Mutating an antibody Fv against a beta/gamma crystallin

The target was a beta/gamma crystallin, possibly a single domain of the protein.

Target sequence: MPTIRKTAGNLFAVALLAAGFSVATPAHVASAMSQTPCITGDLLHIWGHYTRPLIVGPSGPFEFCAANAGTMGLGPGAWVDKISTGNNDIQMNDANGATVRISRWNIVTYPNQPPNITSIQIF

Starting Fv: VH: QVQLQESGPELVKPGASVKISCKASGYTSTISSASWVKQSNGKSLEWIGIIYTRDGDTNYNQKFKGKATLTVDQASSTAYMQLNSLTSEDSAVYYCVRTVSGPPPGYYWGQGTTLTVSS VL: DIVLTQSPSSIYASLGERVTLTCKASQDIFGFLNWFQQKPGKSPKTLIYRAGKLADGVPSRFSGGGSGQDYSLTISSLEFEDIGIYYCLQNLDKSKTFGGGTRLEIK

Predicted starting complex, target first:
Amino acid sequence: MPTIRKTAGNLFAVALLAAGFSVATPAHVASAMSQTPCITGDLLHIWGHYTRPLIVGPSGPFEFCAANAGTMGLGPGAWVDKISTGNNDIQMNDANGATVRISRWNIVTYPNQPPNITSIQIF
Amino acid sequence: QVQLQESGPELVKPGASVKISCKASGYTSTISSASWVKQSNGKSLEWIGIIYTRDGDTNYNQKFKGKATLTVDQASSTAYMQLNSLTSEDSAVYYCVRTVSGPPPGYYWGQGTTLTVSS
Amino acid sequence: DIVLTQSPSSIYASLGERVTLTCKASQDIFGFLNWFQQKPGKSPKTLIYRAGKLADGVPSRFSGGGSGQDYSLTISSLEFEDIGIYYCLQNLDKSKTFGGGTRLEIK
């Protein structure tokens, strides 16, 4: 069950305690959207974890920031635990075919049932 | 290396408007936003607002709503701030500050624009 | 708005001395804290981003740290060129705020 908070631009839960281990960087698909260092709360900020066979890639937590309009694939087995949209309107595309739209300046946390997300789009 | 050039000093009368420019050169494709900062009496720094280059969205410090209007021209990599209904309290140095995602990431400051409002 | 409180307001220190400046936020800002230096007659210059990351071209005697609400800037060995005013800025939320500044002088 997702936990959704609208922020007035100031609430940012620290998810790092459970994810204090090394994180895998999501692979880029040929896309205009790009990863960037997480220097400001204005960026799209994604926390998640991979659950997948080792031959596909490492499992465990991942975290990245992104900017610019476009779409980024997350690769197989990506589960999104938390999103801070910053100044970005986004869509997540679920592996089941559903879509989830989240407007800017929102933080969404999935403490129990994170979605399996194949790609994320910044509009 | 990002370099920022602000427009030169302005001497204006009360009640007038002024438009300050901030032209970026260098790694301009890595610039995601422009912020404006007021410095009063050589010390006090106040964030005025920010404009995002992707879609022109803005966020203003409540104190400066109605006073400042931010715009950007992506083709020339130039950000603008218009200040309206000027009073002597608007006399200050105004900095543009650009956020650069990398490499290297950080904030880059213009040289400042001195605004003097006097009758 | 998130309020940043810098202390002390002024420091008088000797050349070679270790100097520490603090910036306290009114709420957790999760390391979204930046430090700027303004030398006399100059525009501000970025020293530290994301609480502890040294900006390009900044001498290694500068370091930043902290978490939650409490952040610091340290100059390991004060040099004459370090005279100026130091500001912190939080960039967590859509409203950005500065601290009041700390003036650093050589005695």
């Amino acid at each position: 069950m997702p936990t959704i908070r609208k922020t007035a631009g100031n609430l940012f839960a620290v998810a790092l305690l459970a994810a204090g281990f090394s994180v895998a960087t999501p692979a880029h698909v040929a896309s205009a959207m790009s990863q960037t260092p997480c220097i400001t709360g204005d960026l799209l900020h994604i926390w998640g974890h991979y659950t997948r066979p080792l031959i596909v890639g490492p499992s465990g937590p991942f975290e990245f920031c992104a900017a610019n309009a476009g779409t980024m694939g997350l690769g197989p087995g990506a589960w999104v635990d938390k999103i801070s949209t910053g100044n970005n309107d986004i869509q997540m595309n679920d592996a089941n075919g559903a879509t989830v739209r989240i407007s800017r300046w929102n933080i969404v946390t999935y403490p129990n049932q994170p979605p399996n997300i194949t790609s994320i789009q910044i509009f | 290396q990002v370099q920022l050039q602000e427009s030169g000093p302005e001497l204006v009368k009360p009640g007038a408007s002024v438009k300050i420019s901030c032209k970026a050169s260098g790694y301009t494709s890595t610039i995601s936003s422009a912020s404006w900062v007021k410095q009063s009496n050589g010390k006090s720094l106040e964030w005025i607002g920010i404009i995002y280059t992707r879609d022109g969205d803005t966020n203003y410090n409540q104190k400066f709503k109605g006073k400042a209007t931010l715009t950007v021209d992506q083709a020339s990599s130039t950000a603008y701030m218009q200040l309206n209904s000027l009073t002597s309290e608007d006399s200050a140095v105004y900095y543009c500050v650009r956020t650069v995602s990398g490499p290297p990431p950080g904030y880059y400051w213009g040289q400042g624009t001195t605004l003097t409002v006097s009758s | 708005d998130i309020v940043l409180t810098q202390s002390p307001s002024s420091i008088y220190a000797s050349l070679g001395e270790r100097v520490t400046l603090t910036c306290k936020a009114s709420q957790d800002i999760f390391g979204f804290l930046n430090w700027f230096q303004q030398k006399p007659g100059k525009s501000p210059k970025t020293l530290i981003y994301r609480a502890g990351k040294l900006a390009d071209g900044v001498p290694s005697r500068f370091s930043g740290g902290g978490s939650g609400q409490d952040y610091s800037l340290t100059i390991s060995s004060l040099e004459f060129e370090d005279i100026g005013i130091y500001y912190c800025l939080q960039n967590l939320d859509k409203s950005k705020t500065f601290g009041g500044g700390t003036r650093l002088e050589i005695k």

The site combined a target loop running from Thr36 to Leu43 with nearby strands and loop residues such as Asn87, Arg104 and Trp105. Binder residues are marked VH or VL and numbered sequentially along each chain. All structures and outcomes here were computed, and none was measured.

1. For binding to the target, mutating VH Tyr52 to Gly and VH Asn59 to Asp was predicted to be very harmful. In CDR-H2, Tyr52 had hydrogen-bonded to target Asp42 and rested against Asn87, while Asn59 only grazed target Trp105. The candidate could not be placed reliably. Losing the ring or adding an acid may have been responsible.

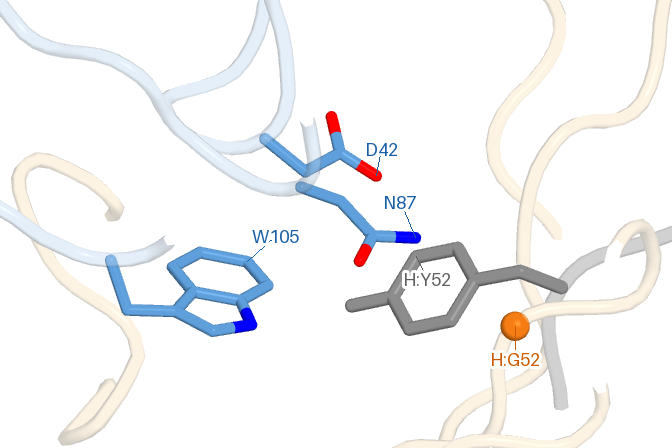
VH Tyr52 to Gly, with the old side chain gray, the new residue orange, and target Asp42, Asn87 and Trp105 blue. These views use one predicted model apiece and draw its polar contacts as dashes; the text counts only contacts that most of the models share.

2. With VH Tyr52 to Arg, VL Arg50 to Asp and VL Leu92 to Ile, predicted affinity was far below that of the best design so far. Arg52 reached the backbone of target Asn87 but lay near the positive Arg104. In CDR-L2, Asp50 gave up a hydrogen bond to the target Cys38 backbone and approached the negative Glu63. Charge repulsion plausibly outweighed the new packing of Ile92 on target Ile107.

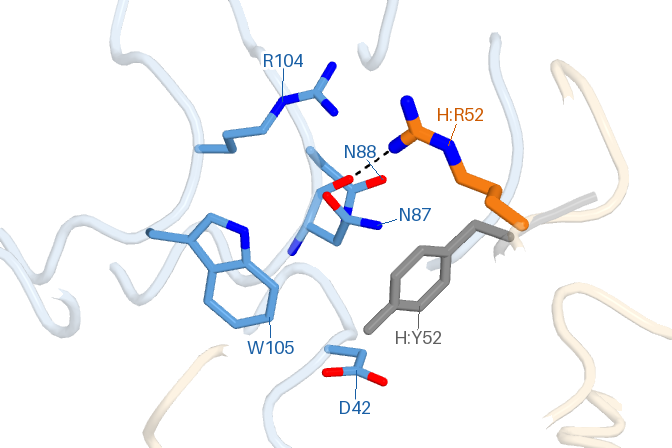
VH Tyr52 to Arg, near target Asp42, Asn87 and Arg104.

3. Changing VH Arg54 to Leu, VL Phe30 to Met and VL Lys96 to Val would probably compromise binding severely. Arg54 had hydrogen-bonded to target Asn88 and the backbones of Asn87 and Phe123, and Lys96 in CDR-L3 had formed a salt bridge with target Asp42. Phe30 had no stable contact. The hydrophobic replacements could not supply those polar bonds, and no dependable pose emerged.

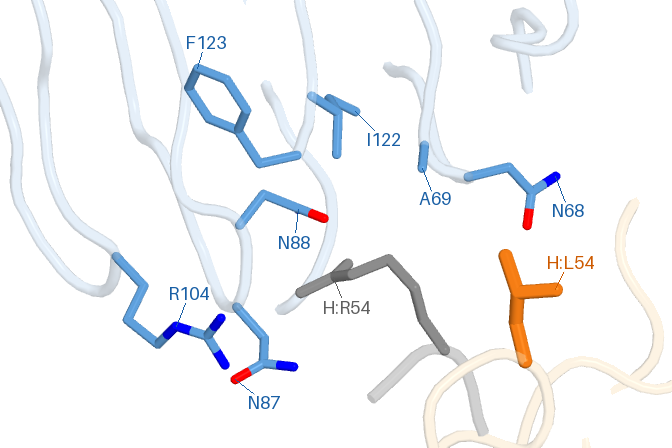
VH Arg54 to Leu, overlaid on the earlier pose near target Asn87, Asn88 and Phe123.

4. Mutating VH Thr99 to Phe, VH Ser101 to Tyr and VL Phe32 to Val was predicted to harm binding. The pose shifted, with Phe99 in CDR-H3 lying against target Ile39 and Thr40 and Tyr101 hydrogen-bonding to Asn68. In CDR-L1, however, Phe32 had covered target Ile39, Thr40 and Gly41, whereas valine only brushed Gly41. That lost coverage may have outweighed the gains.

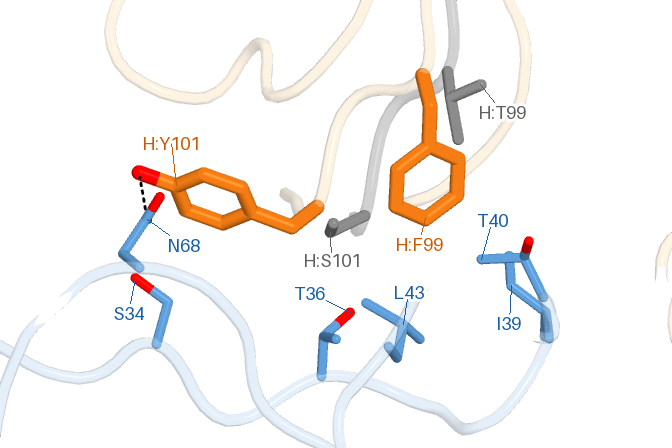
VH Ser101 to Tyr and VH Thr99 to Phe, with target Thr36, Ile39, Thr40 and Asn68.

5. The candidate with VL Phe32 to Asn and VL Lys96 to Tyr had much lower predicted affinity. It removed both the ring over target Ile39 to Gly41 and the charge paired with Asp42. Its position on the target was uncertain, and either loss could have been the cause.

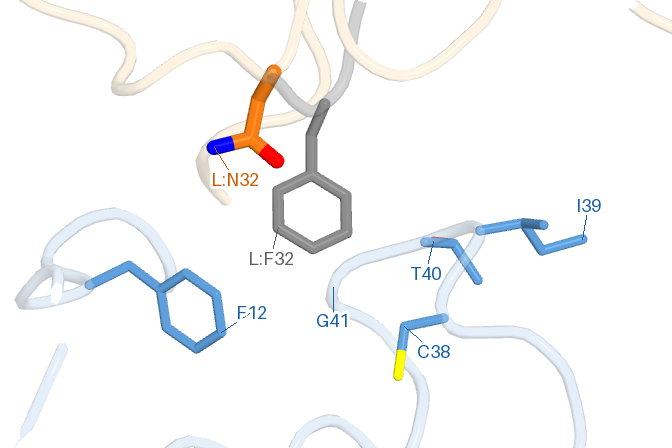
VL Phe32 to Asn, overlaid on the earlier pose beside target Ile39, Thr40 and Gly41.

6. Changing VH Ser32 to Leu and VH Thr99 to Val would probably improve binding. Leu32 in CDR-H1 lightly touched target Leu43 and Ala67, where serine had made no stable contact. Val99 packed against target Ile39, which threonine had only grazed. A better hydrophobic match may have offset the backbone hydrogen bond from VH Ser101 to target Thr36, lost as the pose shifted. Both mutations were kept.

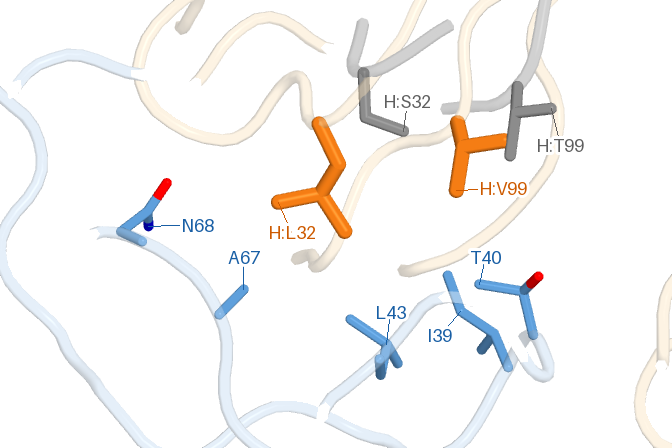
VH Thr99 to Val and VH Ser32 to Leu, with target Ile39, Leu43 and Ala67.

7. For binding, VH Asp55 to Ser with VH Asp57 to Asn was predicted to be detrimental. Both CDR-H2 aspartates had formed salt bridges with target Arg104. Ser55 lost contact, Asn57 offered only a neutral hydrogen bond, and VH Arg54 let go of target Asn87 and Asn88. This suggested that Arg104 favored a negative partner.

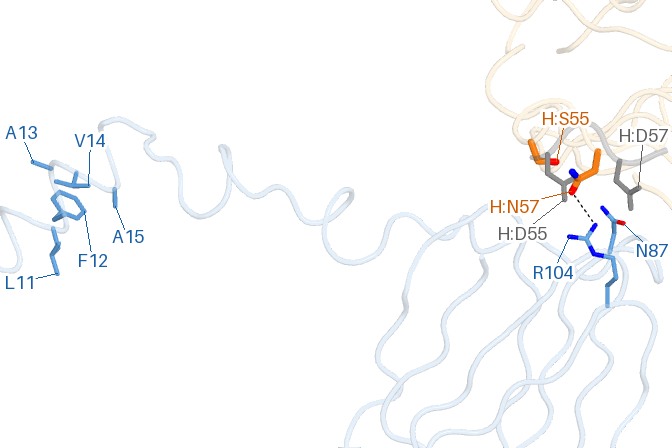
VH Asp57 to Asn and VH Asp55 to Ser, near target Asn87 and Arg104.

8. With VL Phe32 to Tyr and VL Ser95 to Val, predicted affinity exceeded that of the best design so far. Tyrosine kept the ring over target Ile39 to Gly41 and added a hydrogen bond to His45. As the pose adjusted, VL Phe30 settled against target Lys82. Position 95 in CDR-L3 had no stable contact before or after, making tyrosine the likelier contributor, though it was not tested alone. Both mutations were carried forward.

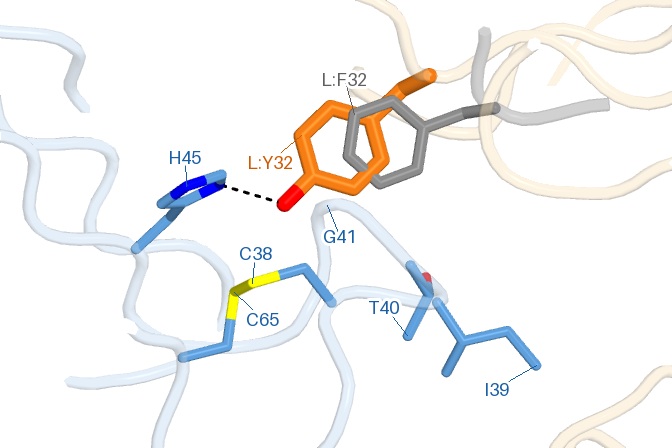
VL Phe32 to Tyr, with target Ile39, Thr40, Gly41 and His45.

9. Changing VH Ile31 to Tyr and VH Asp55 to Ser would probably leave binding about the same. Neither residue at position 31 in CDR-H1 engaged the target. By now Asp55 only skimmed target Asn87 and Arg104, so serine apparently had little to lose. The pair was not kept.

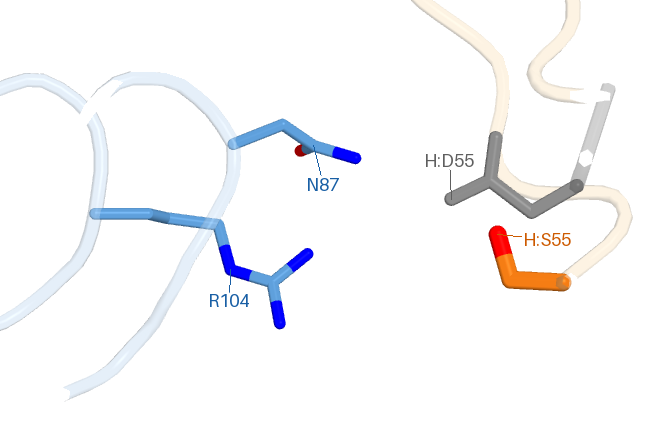
VH Asp55 to Ser, beside target Asn87 and Arg104.

10. Mutating VH Tyr52 to Ser, VL Tyr32 to Trp and VL Asp93 to His was predicted to be very damaging to binding. Ser52 lost target Asp42 and hardly reached Asn87. Trp32 still covered the target loop but made no hydrogen bond to His45, and His93 in CDR-L3 traded packing on target Thr7 for a faint touch on Trp105. These losses could not be separated.

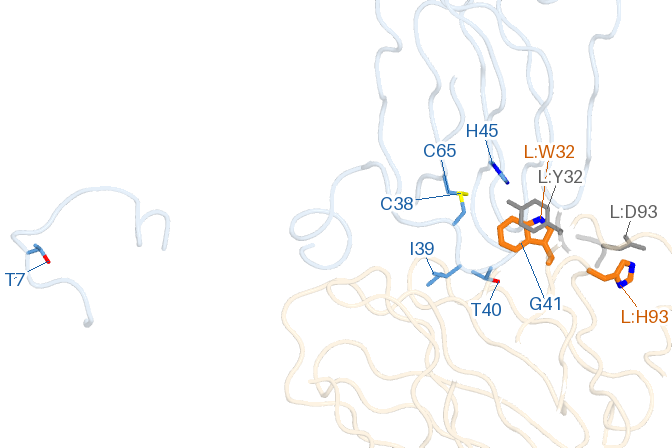
VL Tyr32 to Trp and VL Asp93 to His, with target Thr7, Ile39 and His45.

11. The candidate with VH Asp55 to Ser, VH Tyr107 to Ile and VL Gly31 to Lys had higher predicted affinity. Ile107 in CDR-H3 lay against target Ile39, as tyrosine had, while Ser55 and the CDR-L1 Lys31 made no stable contact. An aliphatic side chain may have suited Ile39, but the contacts did not explain the gain. All three mutations were kept.

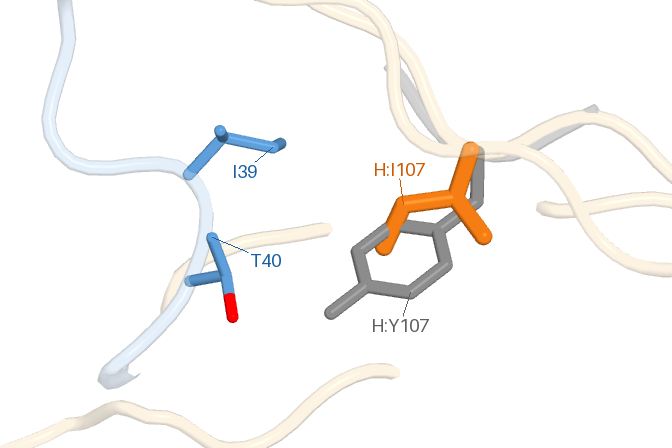
VH Tyr107 to Ile, beside target Ile39 and Thr40.

12. Changing VH Val99 to Thr, VH Ser101 to Ala and VL Phe30 to Asp would probably make little difference to binding. Thr99 held target Ile39 but lost Thr40, and position 101 remained marginal. Phe30 had rested on target Trp47, Lys82 and Ile107. Aspartate kept Trp47 and formed a salt bridge with Lys82, perhaps compensating for the lost packing. The best design so far stood.

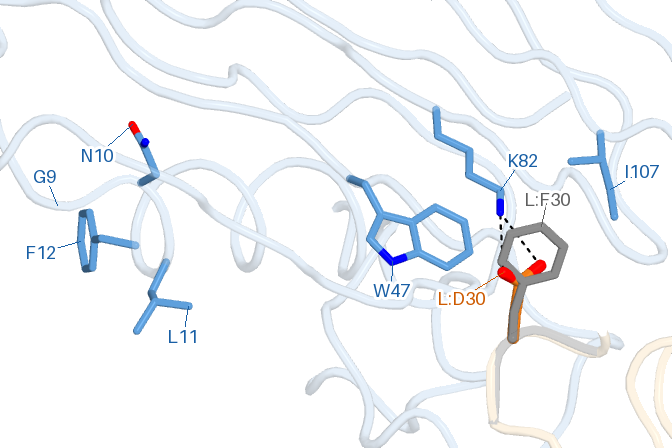
VL Phe30 to Asp, with target Trp47, Lys82 and Ile107.

13. For binding, VH Tyr52 to Ile with VL Asp93 to Trp was predicted to be inconsequential. Ile52 lost the hydrogen bond to target Asp42 and barely reached it, while Trp93 left target Thr7 and grazed Trp105. New hydrogen bonds, from VH Asn59 to target Asn87 and from VL Arg50 to the target Cys38 backbone, may have compensated. Tyr52 thus seemed replaceable in this setting, though the pair was not kept.

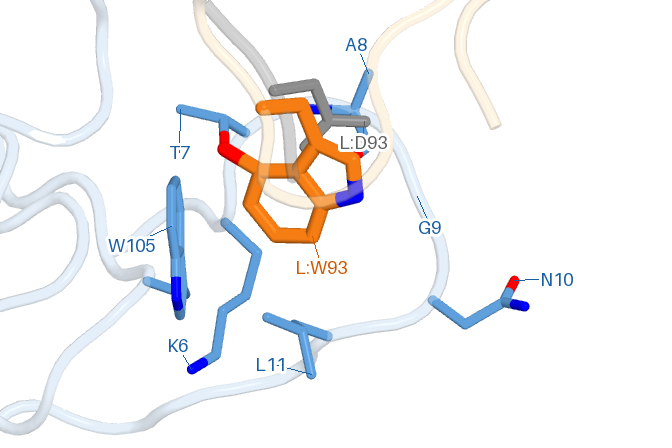
VL Asp93 to Trp, near target Thr7 and Trp105.

14. With VL Asn91 to Tyr, VL Leu92 to Phe and VL Lys94 to Leu, predicted affinity fell far below that of the best design so far. In CDR-L3, Asn91 had hydrogen-bonded to the target backbone at Ile39 and Gly41, Leu92 had packed on target Ile107, and Lys94 on Trp105. No reliable pose was found. Bulky rings may have crowded this close backbone pairing.

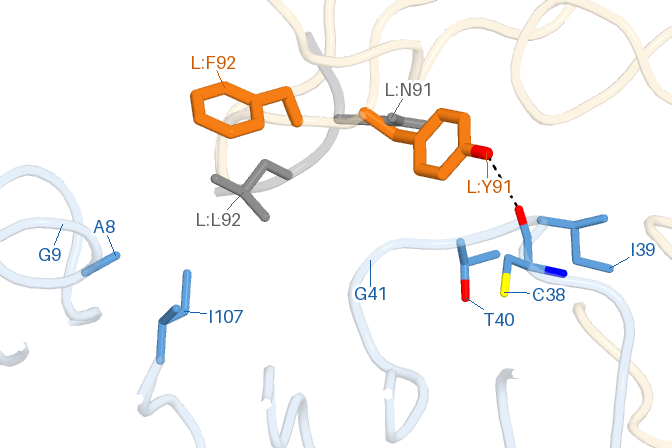
VL Asn91 to Tyr and VL Leu92 to Phe, with target Ile39, Gly41 and Ile107.

15. Changing VH Arg54 to Ala and VL Tyr32 to Thr would probably weaken binding. Arg54, which by now hydrogen-bonded to target Asn68, gave way to an alanine that scarcely reached it. Thr32 lost the bond to target His45 and nearly all loop coverage, and VL Asn91 lost its bond to the Ile39 backbone. Both replacements seemed too short for their partners.

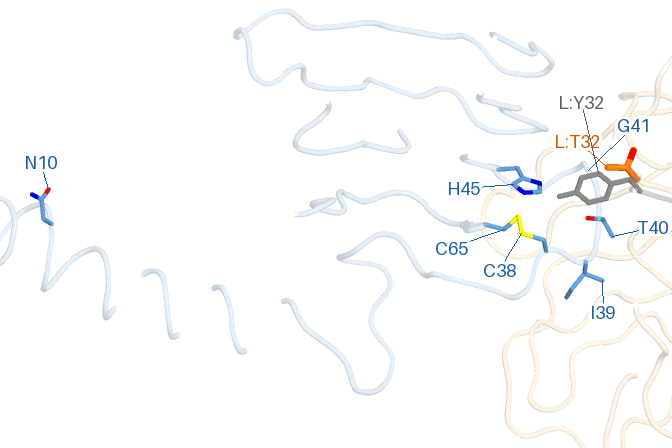
VL Tyr32 to Thr, with target Ile39, Gly41 and His45.

Candidate 11 was the best overall, with a confidently modelled interface and far better predicted binding than the start. It carried VH Ser32 to Leu, Asp55 to Ser, Thr99 to Val and Tyr107 to Ile, together with VL Gly31 to Lys, Phe32 to Tyr and Ser95 to Val.

Final Fv: VH: QVQLQESGPELVKPGASVKISCKASGYTSTILSASWVKQSNGKSLEWIGIIYTRSGDTNYNQKFKGKATLTVDQASSTAYMQLNSLTSEDSAVYYCVRVVSGPPPGIYWGQGTTLTVSS VL: DIVLTQSPSSIYASLGERVTLTCKASQDIFKYLNWFQQKPGKSPKTLIYRAGKLADGVPSRFSGGGSGQDYSLTISSLEFEDIGIYYCLQNLDKVKTFGGGTRLEIK

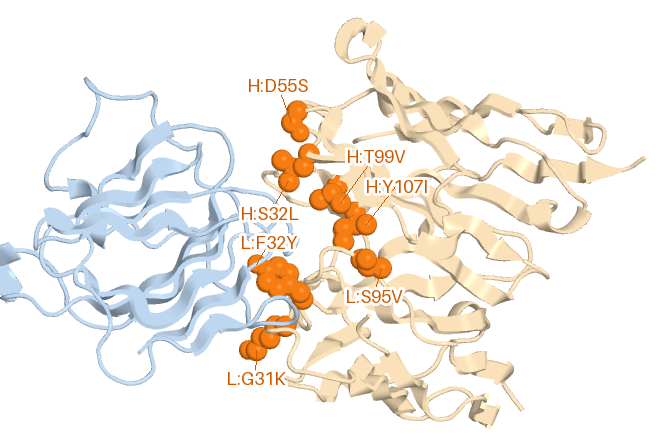
The final complex, with the target pale blue, the binder pale orange and side chains differing from the start as orange spheres.

Overall, the predictions favored a close grip on target Cys38 to Gly41: hydrophobic side chains at VH 99, 105 and 107 around Ile39, VL Asn91 bonding to the backbone, and VL Tyr32 covering the loop while reaching His45. VH Leu32 added packing on target Leu43. They also favored complementary charges, with VL Lys96 facing target Asp42 and VH Asp57 facing target Arg104, and a long polar side chain at VH 54. VL 30 accepted either a ring or an acid beside target Lys82, and VH 52 accepted tyrosine or isoleucine.

Because mutations came in groups, the warnings remained inferences. The predictions argued against small side chains at VL 32 or VH 52, arginine at VH 52, an acid at VL 50, neutralizing VL 96 or both CDR-H2 aspartates, and bulky rings at VL 91 and 92.